Substitutions in a minibinder against a DUF6527 family protein

The starting design was a 74-residue minibinder, modelled with one strand laid along the edge of a sheet in its target, a DUF6527 family protein from Microbacteriaceae. All structures and binding effects described here were computed, not measured.

Target sequence: MKVSTVRTQFVEYIPSTRDEGVLYVSTKFRTAVHNCACGCGNKVVTPIDPARWHLSWDGIDATLSPSVGNWEFPCRSHYLIQRGDVRWSTQWTDKQIKAGAQRDREARIDQLAAPGPFKRTTFVARLFAHLRRVHRRMQ

Starting design: DDDDDDDVVISLPGLRIKADRGAPESTGKDFKPGDITLTIWGDPDNPDYLIFKVKAKDKPPFTLKVNPDDIEVV

Binder L38, I40 and G42 made backbone hydrogen bonds with target W57, L55 and I48, respectively. On one flank, binder L12, L15 and P33 covered a patch formed by target F10, W57, G59 and I60. On the other, binder L50, P68 and I71 met the target loop carrying T27 and K28, and nearby R30. Each variant was compared with the parent sequence, meaning the best design up to that point.

With L15F, L50Y and I71Y together, predicted affinity decreased, and no reliable pose emerged. Binder L15 had packed against target F10 and W57, L50 against T27 and R30, and I71 against T27. Three aromatic rings may have crowded these sites, though no single substitution could be blamed.

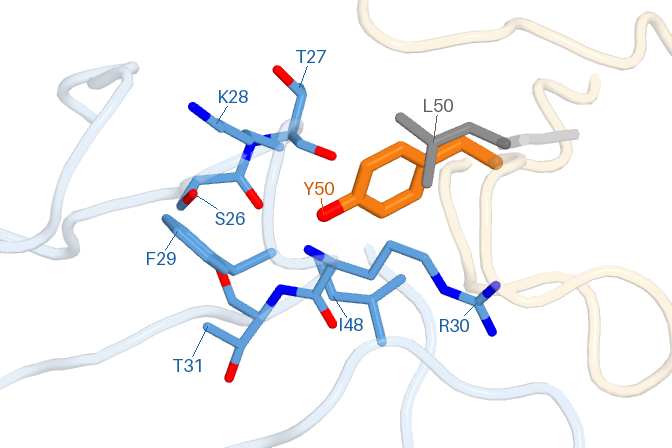
L50Y on the parent's pose near target T27, R30 and I48, with the old side chain gray, the new one orange and target residues blue. Each close-up shows one of several predicted models, with close polar atoms joined by dashes; the text follows the consensus of the predictions, so the two can differ.

Swapping in N46D left an equally good predicted binder, and the parent was kept. Both side chains only grazed target R30, so the added negative charge apparently found no useful partner in that arginine.

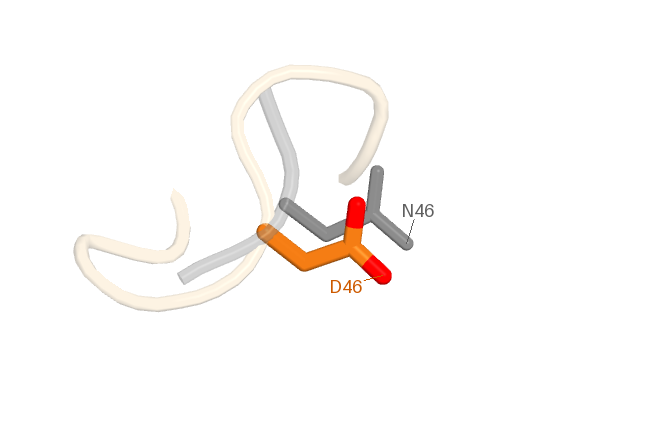
N46D, with no target residue close enough to draw.

P68L seemed to help binding in the model and was carried forward. The loop proline had packed on target K28, whereas leucine reached R30 as well. Binder N46 and Y49 gained backbone hydrogen bonds to R30, and W41 met target H54, although binder L12, L15 and L38 lost their packing on target W57. A longer side chain on a freer backbone may have helped this flank settle.

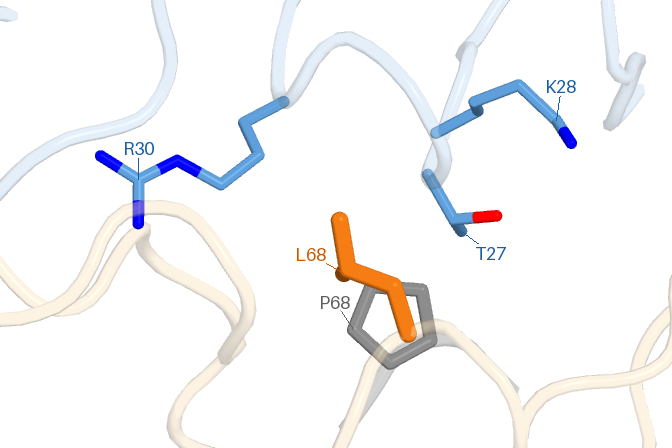
P68L beside target T27, K28 and R30.

The form carrying I36Y and V73R was predicted to grip less tightly and could not be placed with confidence. Binder I36 had only brushed target W57 and D58, while V73 had packed on target F10 and V11. A charged arginine plausibly suited that hydrophobic patch poorly, but the tyrosine could also have been responsible.

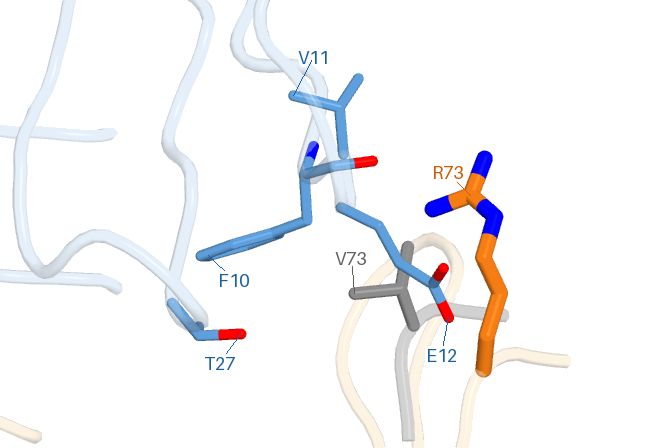
V73R on the parent's pose near target F10, V11 and E12.

For the L15A variant, the computed strength of binding shrank sharply, leaving no dependable pose. Leucine had rested on the ring of target F10, which a lone methyl group would struggle to reach. The size of the loss suggested an anchoring role, perhaps combined with support for the binder's own fold.

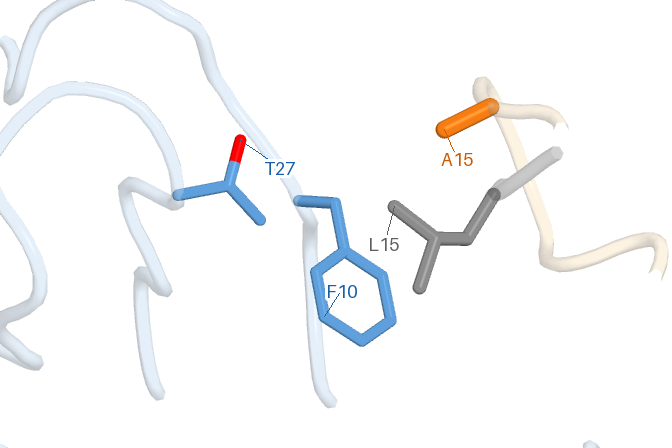
L15A on the parent's pose near target F10 and T27.

Following D35E, predicted affinity increased, and this variant became the parent. Neither acidic side chain made lasting contact with the target from this loop. Binder L12 gained packing on target D58, but the contacts offered no clear explanation for the improvement.

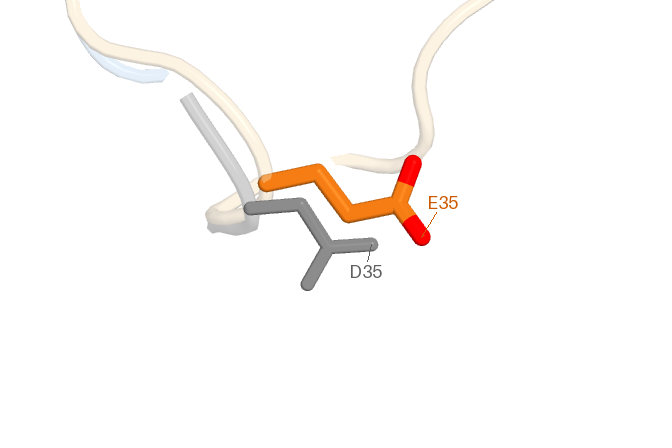
D35E, with no target residue within drawing range.

Introducing P33V gave a weaker predicted binder. Proline had lain against target G59 and I60, and valine kept only I60. The compact ring probably fitted better against the backbone exposed at that glycine, and may also have held the binder loop in shape.

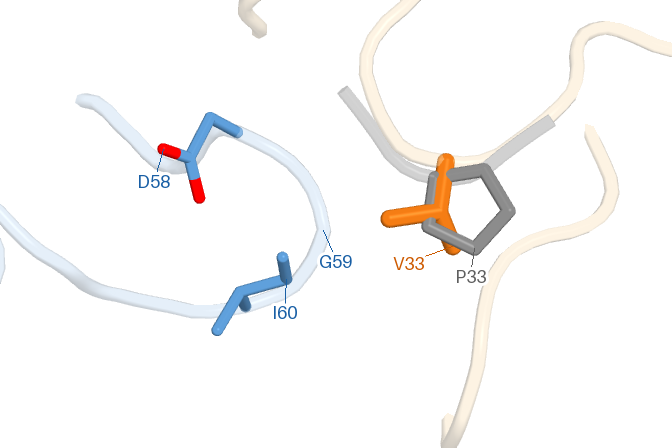
P33V beside target D58, G59 and I60.

L68Q looked neutral for binding in the model and was not adopted. Glutamine preserved leucine's packing on target K28 and added hydrogen bonds to the backbone of target T27 and K28, while binder P47 gained a backbone hydrogen bond to target R30. Those bonds may simply have repaid the cost of shedding water. The site appeared to accept a polar or nonpolar side chain of roughly this size.

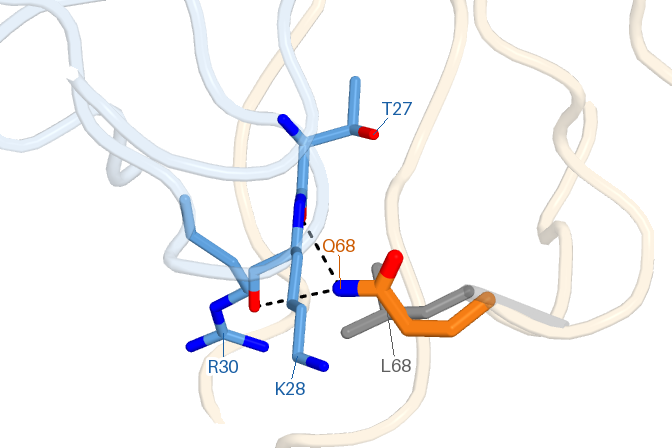
L68Q next to target T27, K28 and R30.

The form combining P33A, I36L and I71N was predicted to grip far less tightly, with no trustworthy pose. Binder P33 had covered target G59 and I60, I36 had skimmed W57 and D58, and I71 had packed on T27. Trimming one nonpolar contact while making another polar could have loosened both flanks, but the effects could not be separated.

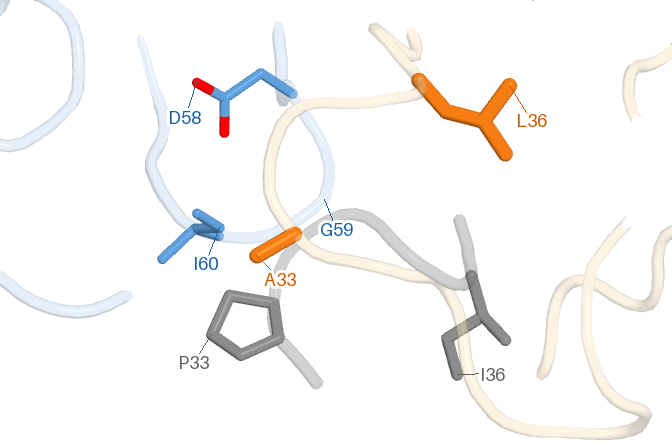
P33A and I36L near target D58, G59 and I60.

With P13F, the modelled strength of binding fell. Proline had touched target G59, and phenylalanine spread across W57, D58 and G59. Binder L38 and I40 gained packing on target W57 and F10, respectively, but binder L12 lost target D58 and G59. The ring seemed to compete with its neighbour, and losing proline may have loosened the turn.

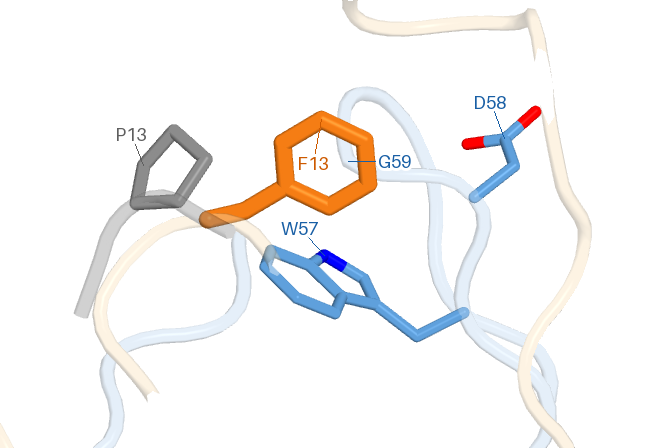
P13F against target W57, D58 and G59.

After I40V, W41L and D45Q, predicted affinity declined. Binder V40 kept the backbone bond to target L55 and added packing on I48, residue 41 moved from target D49 and P50 to H54, and residue 45 stayed out of steady contact. Binder L12 lost target D58 and G59, and N46 lost its bond to target R30. These distant losses hinted at poorer seating, without identifying the substitution responsible.

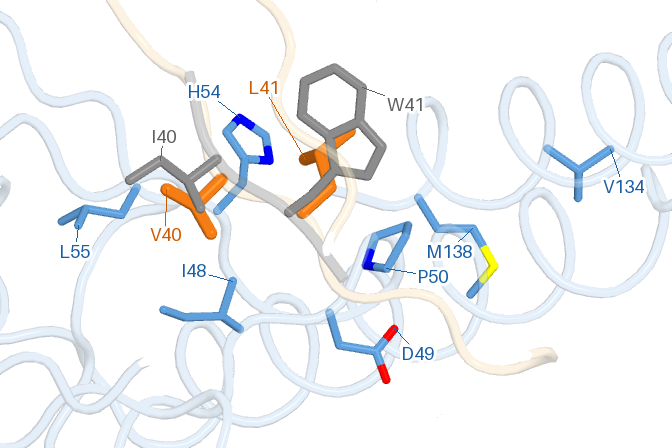
W41L and I40V near target I48, P50, H54 and L55.

Putting in T27D left the binder as good as its parent by prediction, and the parent stayed. This binder loop position had no persistent target contact as either threonine or aspartate, consistent with its tolerating a charge.

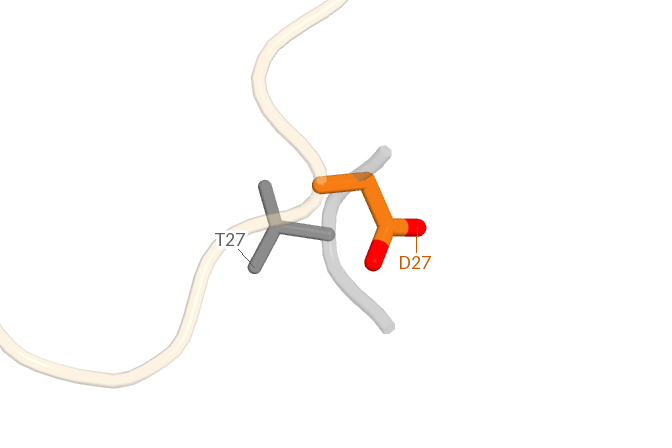
Binder T27D, with no target residue near enough to show.

W41T appeared to make little difference to computed binding and was not retained. Tryptophan had packed on target D49 and P50, whereas threonine only lightly touched I48, D49, P50 and H54. The large ring was apparently dispensable, and threonine's preference for strands may have offset the lost packing.

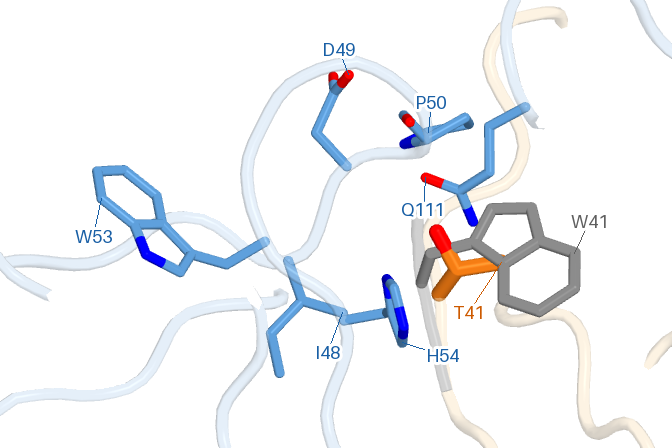
W41T near target I48, D49, P50 and H54.

The form with V9E, T27D and I36L was predicted to grip more tightly and became the parent. The pose shifted, and binder residue 9, previously without a steady partner, packed on F128 in the target's C-terminal segment. Binder D27 remained clear of the target, L36 still only grazed target W57 and D58, and binder T37 gained packing on D58. T27D had been neutral alone, which pointed toward the other substitutions or the combination, without singling one out.

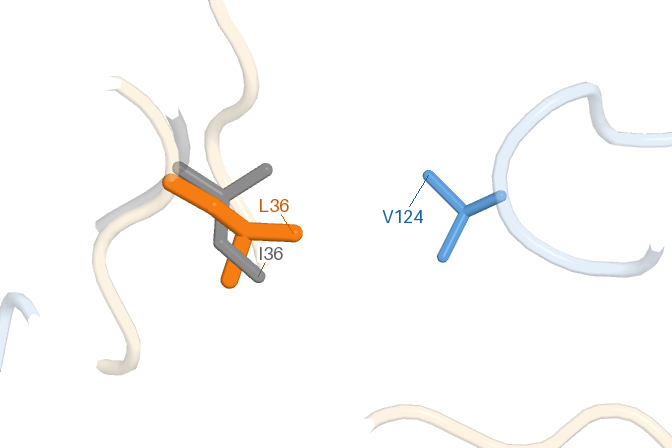
I36L near target V124.

For the D5E variant, the predicted strength of binding persisted, so the parent was unchanged. Aspartate had packed on target R132, and glutamate added a backbone hydrogen bond to it. The pose moved, bringing binder P33 against target I109. Contacts made by this acidic, probably mobile tail seemed to count for little.

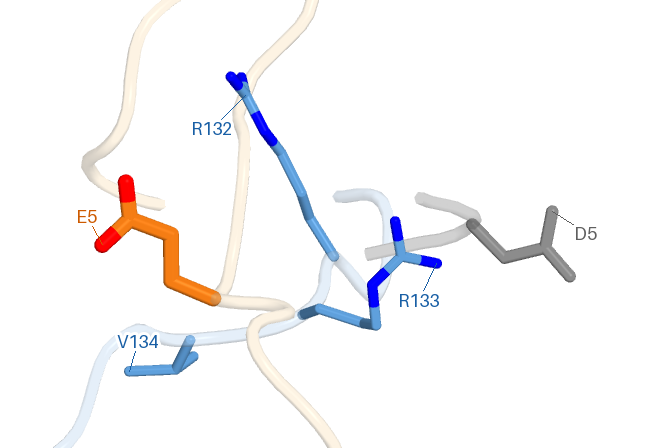
D5E beside target R132, R133 and V134.

With R21E and K59Q, computed affinity rose, and both were carried forward. Neither loop position held a steady target contact before or after. In the shifted pose, binder D7 formed a backbone bond with target H130, and binder E25 packed on target L131. Removing two positive charges and adding a negative one may have suited the target's arginine-rich C-terminal segment, but the contacts did not establish this, and neither substitution was tried alone.

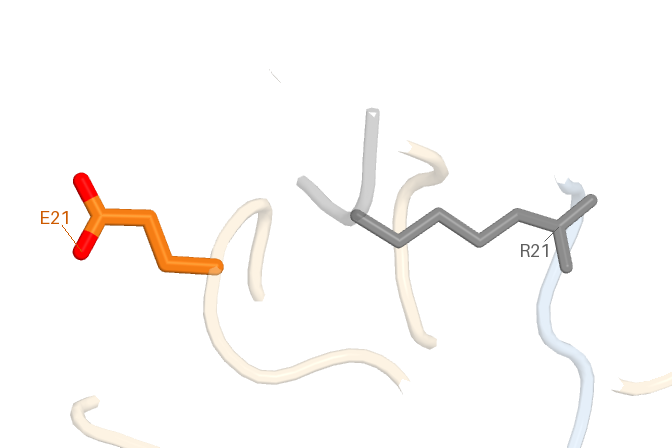
R21E, with no target residue close enough to appear.

Swapping in D5E and K55E gave a predicted equal of the parent, which was kept. The light contacts of binder residue 5 moved from target L131, R132 and V134 to H135 and R136, while binder residue 55 stayed unengaged. The pairing slid: binder E9 exchanged its backbone partner, target F128, for R132, binder I10 moved from target L127 to L131, and binder D7 lost target H130. The register here thus looked uncertain, and extra negative charge brought no evident benefit.

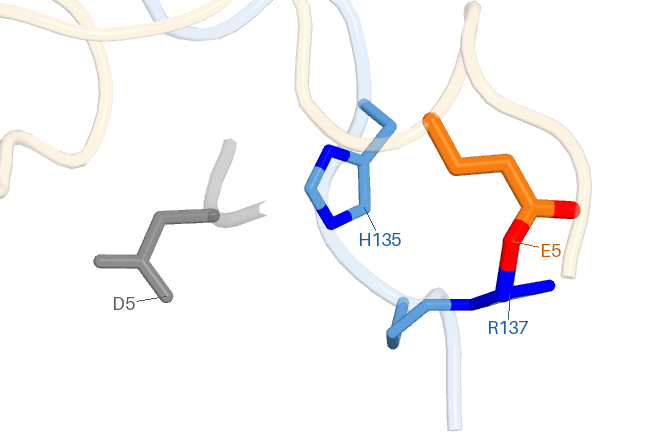
D5E near target H135 and R137.

T37I seemed to hurt binding in the model. Both side chains packed on target D58, but the pose shifted, and binder D30, F31 and F62 lost their packing on target V124, A125 and L127, respectively. Threonine's hydroxyl was plausibly a better neighbour for the aspartate than pure hydrocarbon.

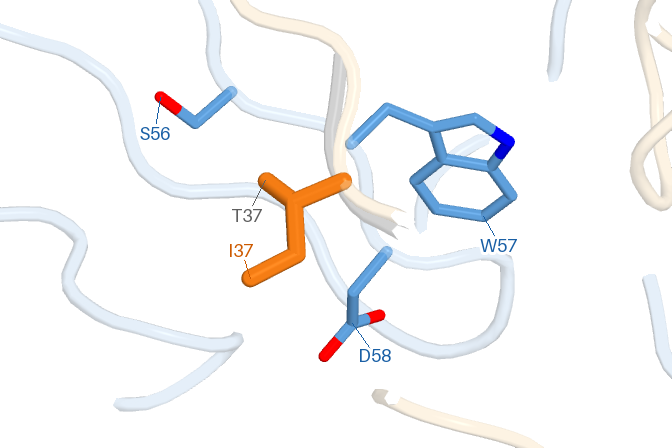
T37I beside target S56, W57 and D58.

The G42I form was predicted to grip far less tightly. Glycine's backbone hydrogen bond with target I48 gave way to side-chain packing on target R30 and I48. As the pose shifted, binder D7, E9 and S11 also lost their backbone bonds with target H130, F128 and R126. A branched side chain probably prevented the close approach that glycine allowed.

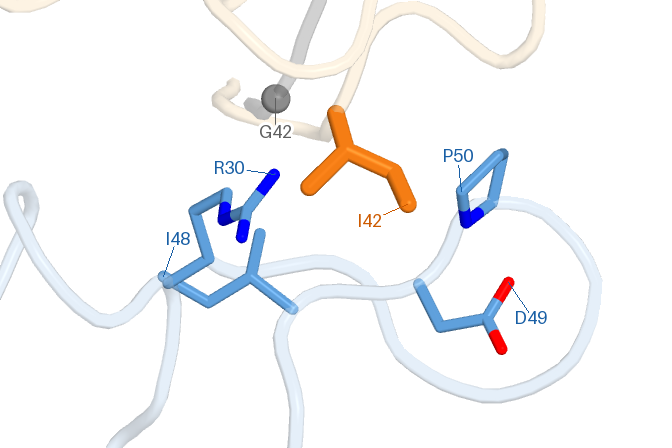
G42I near target R30, I48, D49 and P50.

The best design carried V9E, R21E, T27D, D35E, I36L, K59Q and P68L. It was predicted to bind far better than the starting design, with a confidently modelled interface.

Final design: DDDDDDDVEISLPGLRIKADEGAPESDGKDFKPGELTLTIWGDPDNPDYLIFKVKAKDQPPFTLKVNLDDIEVV

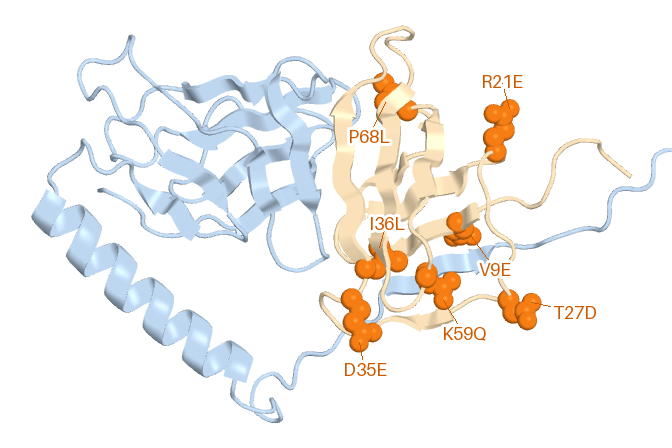
The final complex, with the target pale blue, the binder pale orange and side chains that differ from the start as orange spheres.

Taken together, the predictions favored a binder built around backbone pairing. Binder L38, I40 and G42 bonded to target W57, L55 and I48. Binder D7, E9 and S11 paired with target H130, F128 and R126, though in a less certain register, and binder K29 and F31 paired with target L127 and A125. Binder D30 added a salt bridge to target R126.

Among binder side chains, the models preferred leucine at 15 against target F10, prolines at 13 and 33 near the target's G59–I60 loop, threonine at 37 beside target D58, and glycine at 42. Leucine or glutamine served at 68 against target K28, and either tryptophan or threonine at 41. Aliphatic residues at 50, 71 and 73 seemed worth keeping, although they were changed only in combinations. The predictions argued against shrinking L15, replacing either of those prolines, making residue 37 hydrophobic or putting bulk at 42, even where the new side chain would touch more of the target.